Mutating a nanobody against the ribonuclease P protein

The target was the protein component of ribonuclease P from Thermodesulfobacteriaceae.

Target sequence: MSSLKKEGLSSKERLTLNKDFKRVFKEGKKIWVGRHLLIIYCPNQLGLRRLGLVVSGKIGKAVERNKVKRLLRELFRKNKELFPEGVDLIMIPHPNLKNLSYGELLELVRKNLSSGRNRNLNAEKTFA

Starting nanobody, numbered sequentially along the chain: EVQLVESGGGLVQAGGSLRLSCVASGIGANVDFMAWYRQPPGNERDWVATIAGDMLLYADSVKGRFTVSRDNAKNTLYLQMNSLEPEDTATYYCWDLIDPIWGQGTLVTVSS

Co-folded model of the target and the binder:
């Protein structure tokens, strides 16, 4: 029945507006997945999860960047339950993310979300 | 390991300008995925700007007055601050989005 909504992210699930990116950067909680991926997320009031990707040209050529984007979208689409409901998320991959398989990335994400579940990761470093 | 050193702070009168620098050093250091934060006296750290690859975002309070740039050959991130106001008084920090390391900060004091 209507799984034509796709294998891709629907437009409602995409973080697109500059103001929303700014809000997530300003107020969002940060989770580092090893040295491979930064996830920043912030509650919204929309009742659904939205994903924004920040993928630098330093990741590699277009083929490599597209591979990383697809990996991160797949991670989000297939594992929404790992993230709180009603959040805007920004995912920022390190160039070394391309060295991970999907399974390796998923395992690291589960581990780091589990270990950070009950603490404020914004305080991982104090000012010197 | 990456280290960040901010500089360029000082005392400036309202309406003036300053340029802050953040030099990244160490193996793997780069300034491709960086942010500027500031901490006003007695207040919490506040986001100023993010430069992450091609993405460039500014807090509404500084948009049009502050400009982030970088020199990849020198591993240096810059914050050009124009039309400074007393409310811009703070210790300014650069921050690595990928390896979450803070610098020591540089104090900017804007007097009226």

All structures and binding outcomes here were computed, with no affinity measurements behind them.

The first variant combined D32Y, A52I and L57V. In the starting binder, Asp32 lay against the target's Lys58, Ala52 grazed its Val54, and Leu57 rested on its helix at Phe21, Lys22 and Phe25. When these mutations were introduced, the predicted complex was far weaker. No reliable pose emerged, so contacts could not explain the loss.

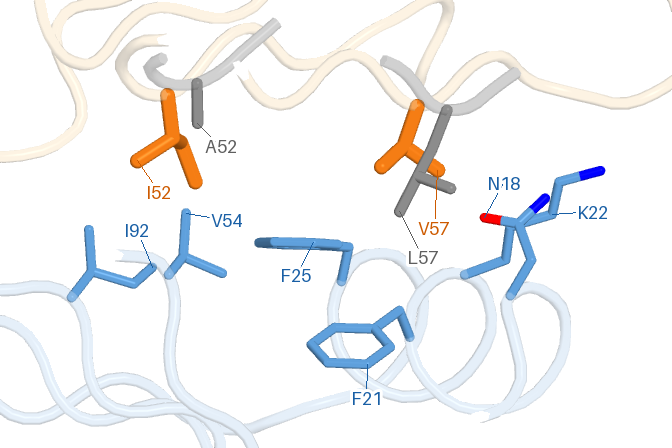
L57V and A52I near target Phe21, Lys22, Phe25 and Val54, with old side chains in gray, new ones in orange and target residues in blue. Here and below, any dashes link polar atoms that lie close in one sampled model; the text goes by what most predictions agree on, which may be fewer bonds.

F33V and I98L changed the starting binder's CDR1 and CDR3 loops, where Phe33 touched target Ser56 and Ile92, and Ile98 touched target His94. With this pair, the binder was predicted to bind much more tightly, and it became the parent for further mutations. The pose shifted, with Val33 adding target Val54 and Leu98 adding target Ile92, while binder Asp32 hydrogen-bonded to the backbone of target Gly57. Removing the bulky ring may have let the loops settle better, though neither mutation was tested alone.

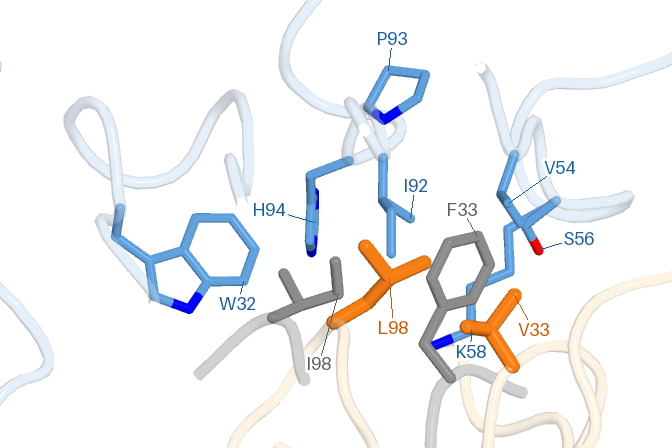
F33V and I98L beside target Val54, Ser56, Ile92 and His94.

Next came N30G, A52P and Y58L. The parent's Asn30 met target Lys58, Ala52 met target Phe25 and Val54, and the Tyr58 backbone hydrogen-bonded to target Lys22. Placed in the parent, these mutations shifted predicted binding unfavorably. Pro52 and Leu58 kept the old contacts, but Gly30 hardly reached target Lys58. That loss, or the effects of glycine and proline on loop flexibility, may have been responsible.

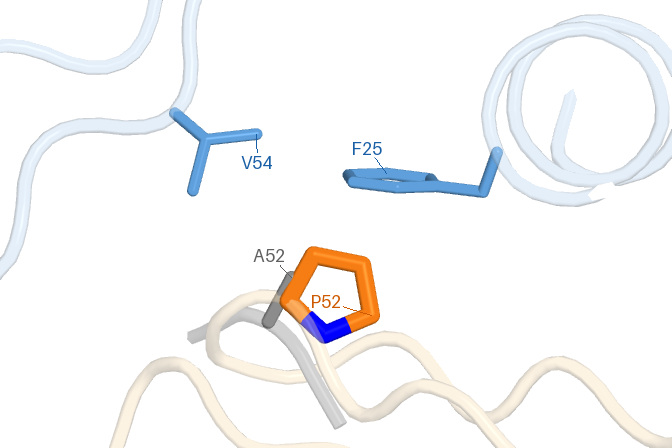
A52P next to target Phe25 and Val54.

L98I and D99Y altered neighbors in CDR3. Leu98 sat against target Ile92 and His94, while Asp99 formed salt bridges with target Arg35 and Lys58 and a hydrogen bond to His94. When both were introduced, the modelled complex was about as tight as before, and the parent stayed. Ile98 touched target Ser56, Lys58 and Ile92, and Tyr99 lay on target Lys58, His94 and Pro95. New packing, and a salt bridge from binder Asp32 to target Lys58, perhaps offset the lost charge pairs.

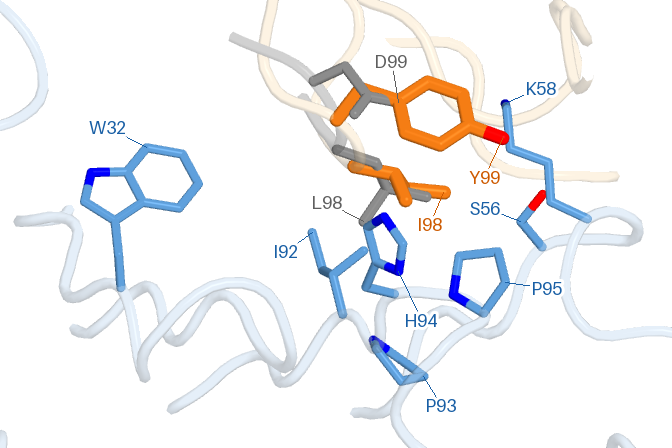
L98I and D99Y among target Ser56, Lys58, Ile92, His94 and Pro95.

Another variant carried G28D, D32M and L97I. Gly28 had skimmed target Lys58, Asp32 had hydrogen-bonded to target Ser56 and Gly57, and Leu97 had touched target Phe25 and Leu38. With these mutations, the binder was predicted to bind far less tightly. In the altered pose, Asp28 found no lasting partner, Met32 only brushed target Lys58, and Ile97 lost target Leu38. Methionine cannot reproduce aspartate's hydrogen bonding, which probably contributed.

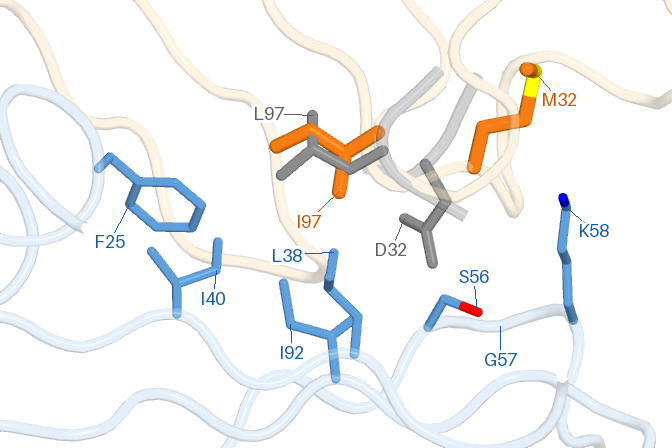
L97I and D32M with target Phe25, Leu38, Ser56, Gly57 and Lys58.

N30Y, D32T and L57R replaced Asn30 on target Lys58, Asp32 on target Ser56 and Gly57, and Leu57 on target Asn18, Phe21, Lys22 and Phe25. In the parent, they shifted predicted binding sharply for the worse. The pose was too uncertain to interpret, although a positively charged arginine would plausibly sit badly among the target's phenylalanines and beside its lysine.

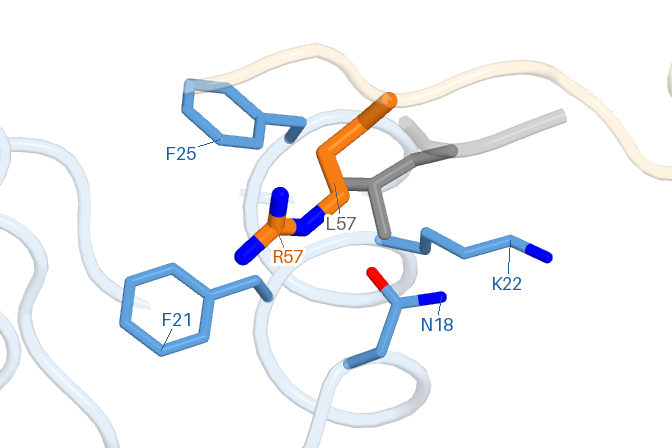
L57R at target Asn18, Phe21, Lys22 and Phe25.

N30K, M55V and L98M touched each binding loop. Asn30 had contacted target Lys58, Met55 target Phe21, and Leu98 target Ile92 and His94. When they were introduced, the computed complex was much weaker. The binder moved, its Lys30 made no stable contact, Val55 left target Phe21, and Met98 kept only target His94. Lost hydrophobic packing and repulsion from target Lys58 were both possible causes.

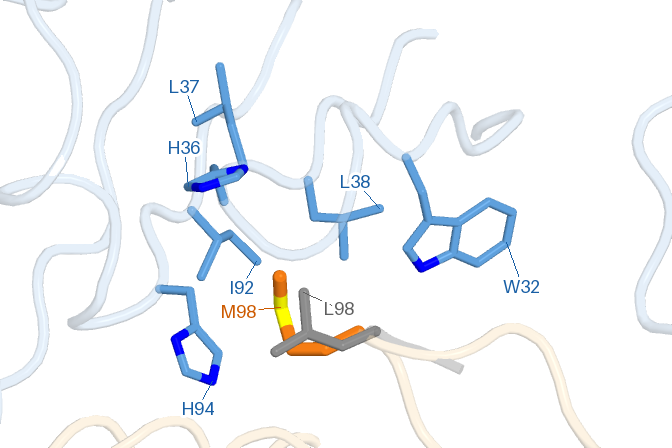
L98M near target Leu38, Ile92 and His94, with the old binder laid onto the new pose.

D32V, A52P and Y58E followed. Asp32 had bonded to target Ser56 and Gly57, Ala52 had rested on target Phe25 and Val54, and the Tyr58 backbone had bonded to target Lys22. With this set, the binder was expected to hold the target far less tightly. Pro52 and Glu58 preserved their contacts, but Val32 lay against target Ser56 and Lys58 without hydrogen bonds. The pose also shifted, taking binder Val33 off target Val54 and Ser56, so a loosened CDR1 seemed a likely contributor.

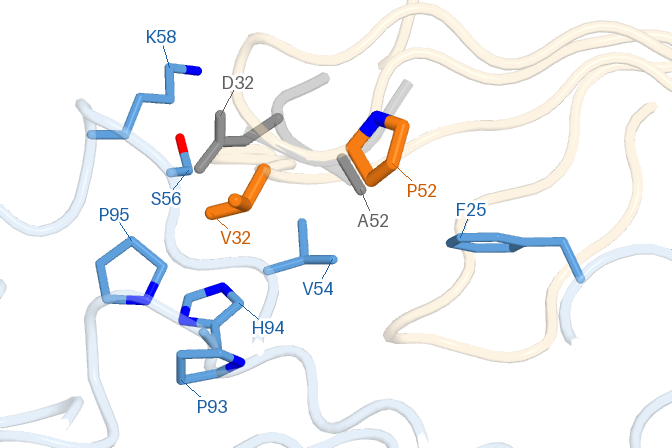
D32V and A52P near target Phe25, Val54, Ser56 and Lys58, with the old binder laid onto the new pose.

N30Y and L98W put large aromatics where Asn30 met target Lys58 and Leu98 met target Ile92 and His94. Placed in the parent, they left predicted binding about where it was and were not kept. Tyr30 added target His94 and Pro95, and Trp98 spread across target Arg35 to Leu38 and Ile92 to His94. However, binder Val33 and Ala52 both lost target Val54, suggesting that the extra bulk traded one contact patch for another.

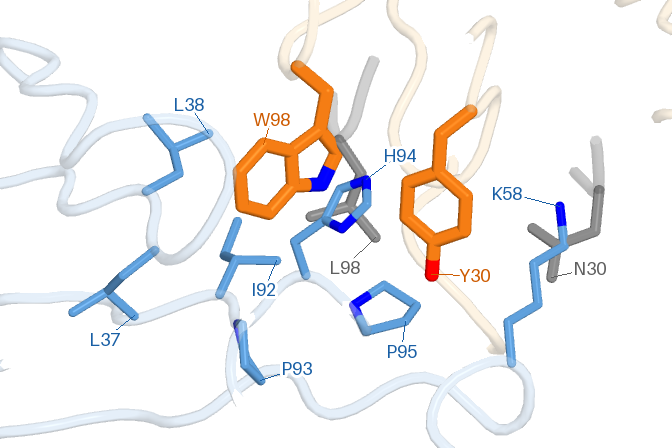
L98W and N30Y beside target Leu37, Leu38, Lys58, Ile92, His94 and Pro95.

N30D, D32N and M55I changed Asn30 beside target Lys58, Asp32 at target Ser56 and Gly57, and Met55 on target Phe21. When these went in, the predicted complex was far weaker. Asp30 gained a salt bridge to target Lys58 and Ile55 still touched target Phe21, but Asn32 lost the hydrogen bonds, and binder Val33 and Ala52 left target Val54. The new charge pair apparently could not cover those losses.

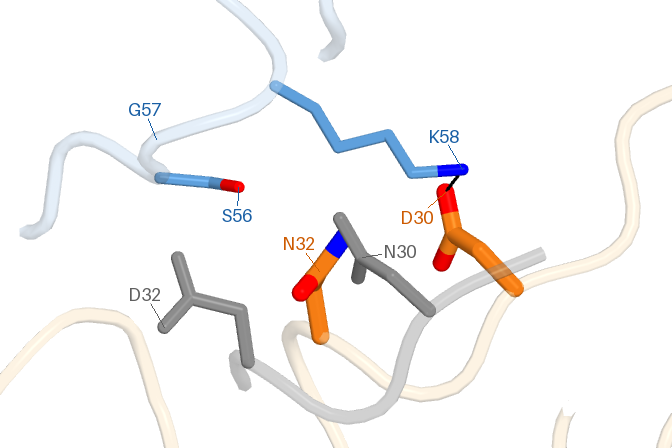
D32N and N30D by target Ser56, Gly57 and Lys58.

D32T and L57F replaced the same Asp32, bonded to target Ser56 and Gly57, along with Leu57 on the target helix. With both, the binder was predicted to bind about as tightly, so the parent remained. Phe57 kept all of leucine's partners, while Thr32 touched target Ser56 and Lys58 in a shifted pose. Losing aspartate's hydrogen bonds was thus tolerable here, possibly because the new ring compensated.

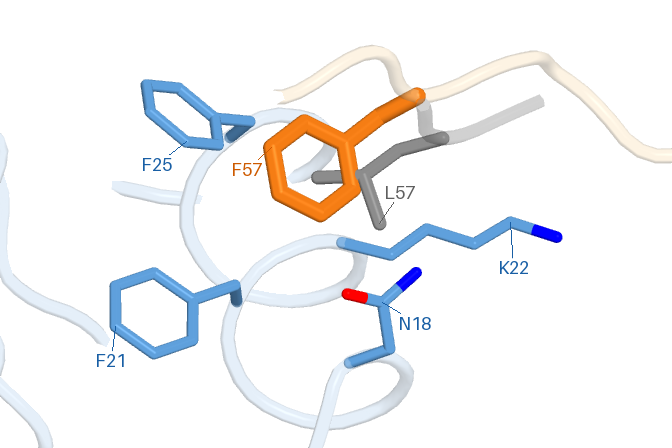
L57F against target Asn18, Phe21, Lys22 and Phe25.

D32N returned alongside D96Y and L97S. Asp32 had bonded to target Ser56 and Gly57, Asp96 had paired with target Lys58, and Leu97 had touched target Phe25 and Leu38. In the parent, these mutations left computed binding essentially unchanged and were set aside. Tyr96 had no consistent partner, but the binder repositioned, with Asn32 hydrogen-bonding to the backbone of target Pro93 and the Ser97 backbone to target Trp32. This alternative arrangement may have balanced the losses.

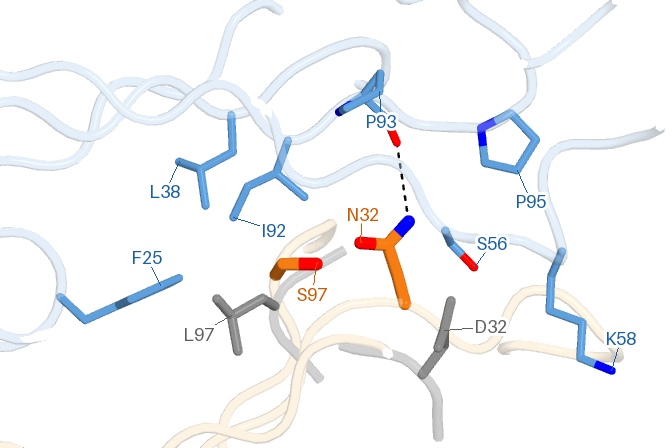
L97S and D32N among target Phe25, Leu38, Ser56, Ile92 and Pro93.

L57F was then paired with Y58Q. Leu57 lay on target Asn18, Phe21, Lys22 and Phe25, and the Tyr58 backbone bonded to that same Lys22. When the pair was introduced, the predicted complex was tighter, and this variant became the parent. Phe57 covered the same helix patch, Gln58 only skimmed target Lys22, and binder Asp46 regained a salt bridge to target Lys26 seen in the starting design. Aromatic packing or that bridge may have outweighed binder Asp32 losing its bond to target Gly57.

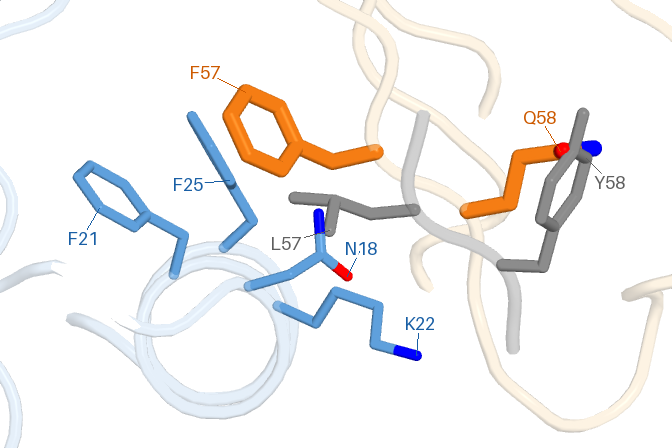
L57F and Y58Q beside target Asn18, Phe21, Lys22 and Phe25.

F57G, D99G and P100L replaced Phe57 on the target helix, Asp99 at target Arg35 and His94, and Pro100 on target Trp32. With these mutations, the binder was predicted to bind much less tightly. There was no dependable pose to inspect, but the glycines removed interacting side chains and probably made both loops more flexible.

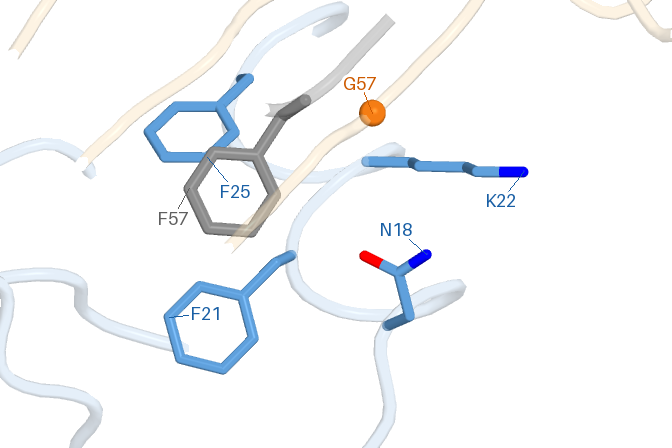
F57G at target Asn18, Phe21, Lys22 and Phe25.

V33L, L98F and P100E came next. In this parent, Val33 only grazed target Ser56 and Ile92, Leu98 met target Ile92 and His94, and Pro100 rested on target Trp32. Placed there, the mutations shifted modelled binding unfavorably. Leu33 reached target His94 and Phe98 added target Leu37, Leu38 and Pro93, but Glu100 scarcely met target Trp32, and binder Phe57 lost target Lys22. A charged glutamate was likely a poor substitute for proline against the tryptophan ring.

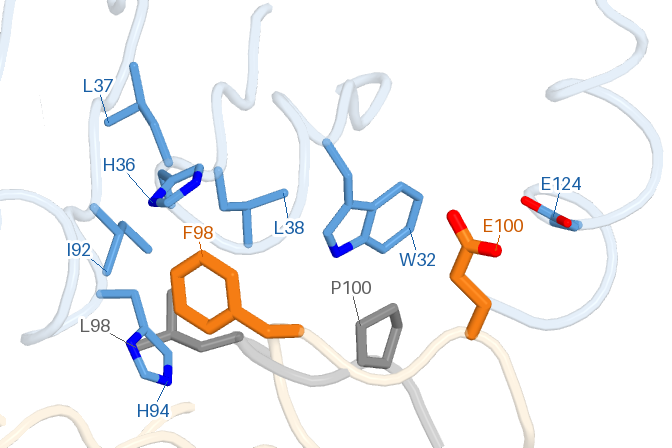
L98F and P100E near target Trp32, Leu37, Leu38, Ile92 and His94.

D32Y and L56S changed Asp32, which bonded to target Ser56 and touched target Lys58, and Leu56, which brushed target Asn18. When they were introduced, the computed complex was weaker. Tyr32 hydrogen-bonded to the backbone of target Val55 and Ser56, while the new serine had no lasting contact. In the binder's framework, Tyr37, Asp46 and Trp47 lost target Lys30, Lys26 and Phe25, respectively, so accommodating the tyrosine may have cost contacts elsewhere.

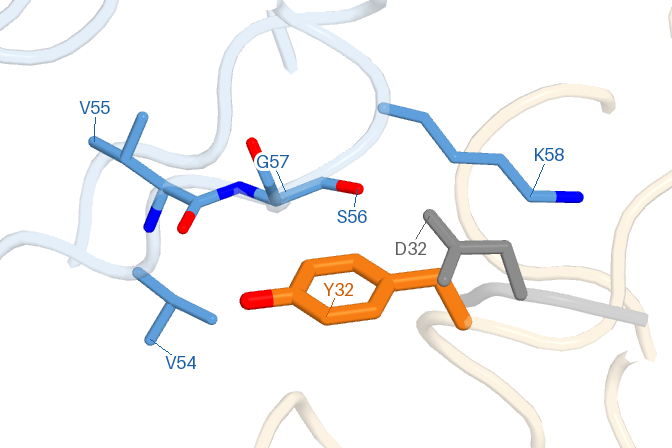
D32Y alongside target Val55, Ser56, Gly57 and Lys58.

F57L, L97F and L98Y altered Phe57 on the target helix, Leu97 at target Trp32 and Leu38, and Leu98 on target Ile92 and His94. With this combination, the binder was expected to bind less tightly. Leu57 kept the helix contacts. Phe97 reached target Phe25, Leu38, Ile40 and Ile92 but lost the backbone bond to Trp32, and Tyr98 exchanged target Ile92 for Pro95. The pose moved, perhaps because adjacent aromatic rings crowded CDR3.

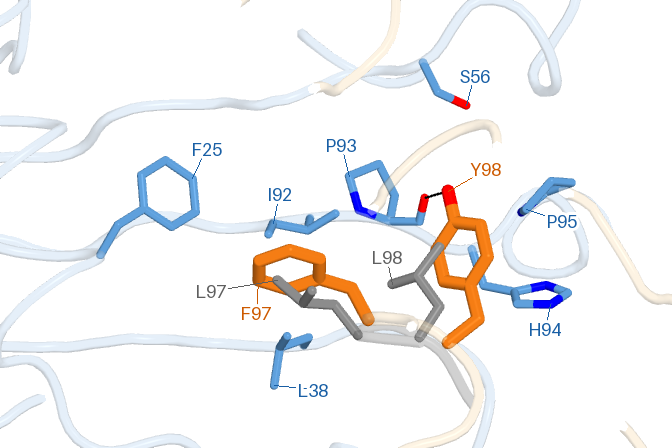
L98Y and L97F among target Phe25, Leu38, Ile92, His94 and Pro95.

G53P, M55R and F57L all fell in CDR2, where Gly53 skimmed target Ser56, Met55 touched target Val54, and Phe57 covered the target helix. Placed in the parent, they shifted predicted binding favorably and were kept. Pro53 settled against target Ser56, and Leu57 held the helix contacts. Arg55 lay along target Phe21 and hydrogen-bonded to target Asn18 and the Thr16 backbone, while binder Asp32 recovered its bond to target Gly57. Arginine's hydrocarbon stem and polar tip plausibly suited this edge of the aromatic patch, though its share of the gain was not isolated.

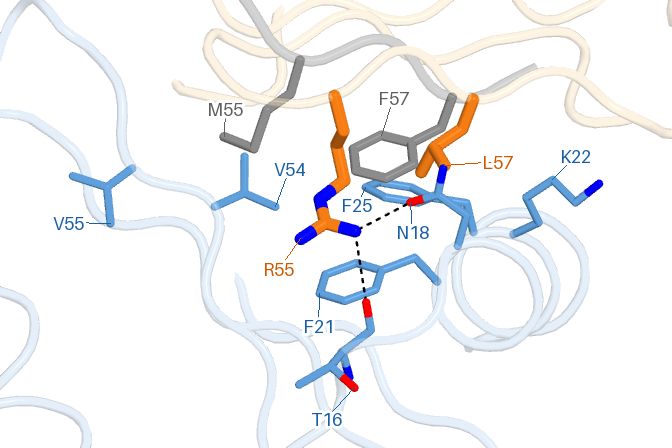
F57L and M55R beside target Thr16, Asn18, Phe21, Lys22 and Phe25.

That variant was the best overall, with a confidently modelled interface and far better predicted binding than the start. It carried F33V, G53P, M55R, Y58Q and I98L, with position 57 back at leucine.

Final sequence: EVQLVESGGGLVQAGGSLRLSCVASGIGANVDVMAWYRQPPGNERDWVATIAPDRLLQADSVKGRFTVSRDNAKNTLYLQMNSLEPEDTATYYCWDLLDPIWGQGTLVTVSS

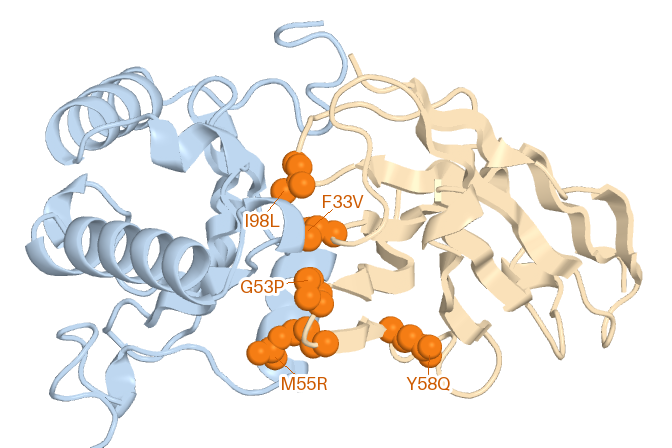
The whole final complex, with the target in pale blue, the binder in pale orange and side chains that differ from the start as orange spheres.

The predictions favored a binder that covered the target's Phe21 and Phe25 with hydrophobic side chains and met the surrounding residues with polar ones. Leucine or phenylalanine suited binder position 57, supported by Trp47 and Thr50, and arginine at 55 reached the polar rim. Binder Asp46 and Asp60 paired with target Lys26 and Lys22, although these framework positions were never varied.

Along target Val54 to Lys58, the favored binder had compact residues: valine at 33, alanine at 52, proline at 53 and a hydrogen-bonding aspartate at 32. Replacing that aspartate was sometimes tolerated but never accompanied a gain. In CDR3, the predictions favored leucines at 97 and 98 against target Leu38, Ile92 and His94, with binder Trp95 and Pro100 on target Trp32.

Because mutations always came in groups, the warnings are tentative. The predictions went against variants with valine, glycine or arginine at binder position 57, valine or isoleucine at 55, or a replacement for Ala52 or Pro100. Large aromatics at 97 or 98 often touched more of the target without improving predicted binding, so the favored choice there was a medium-sized hydrophobic side chain that left the rest of the interface in place.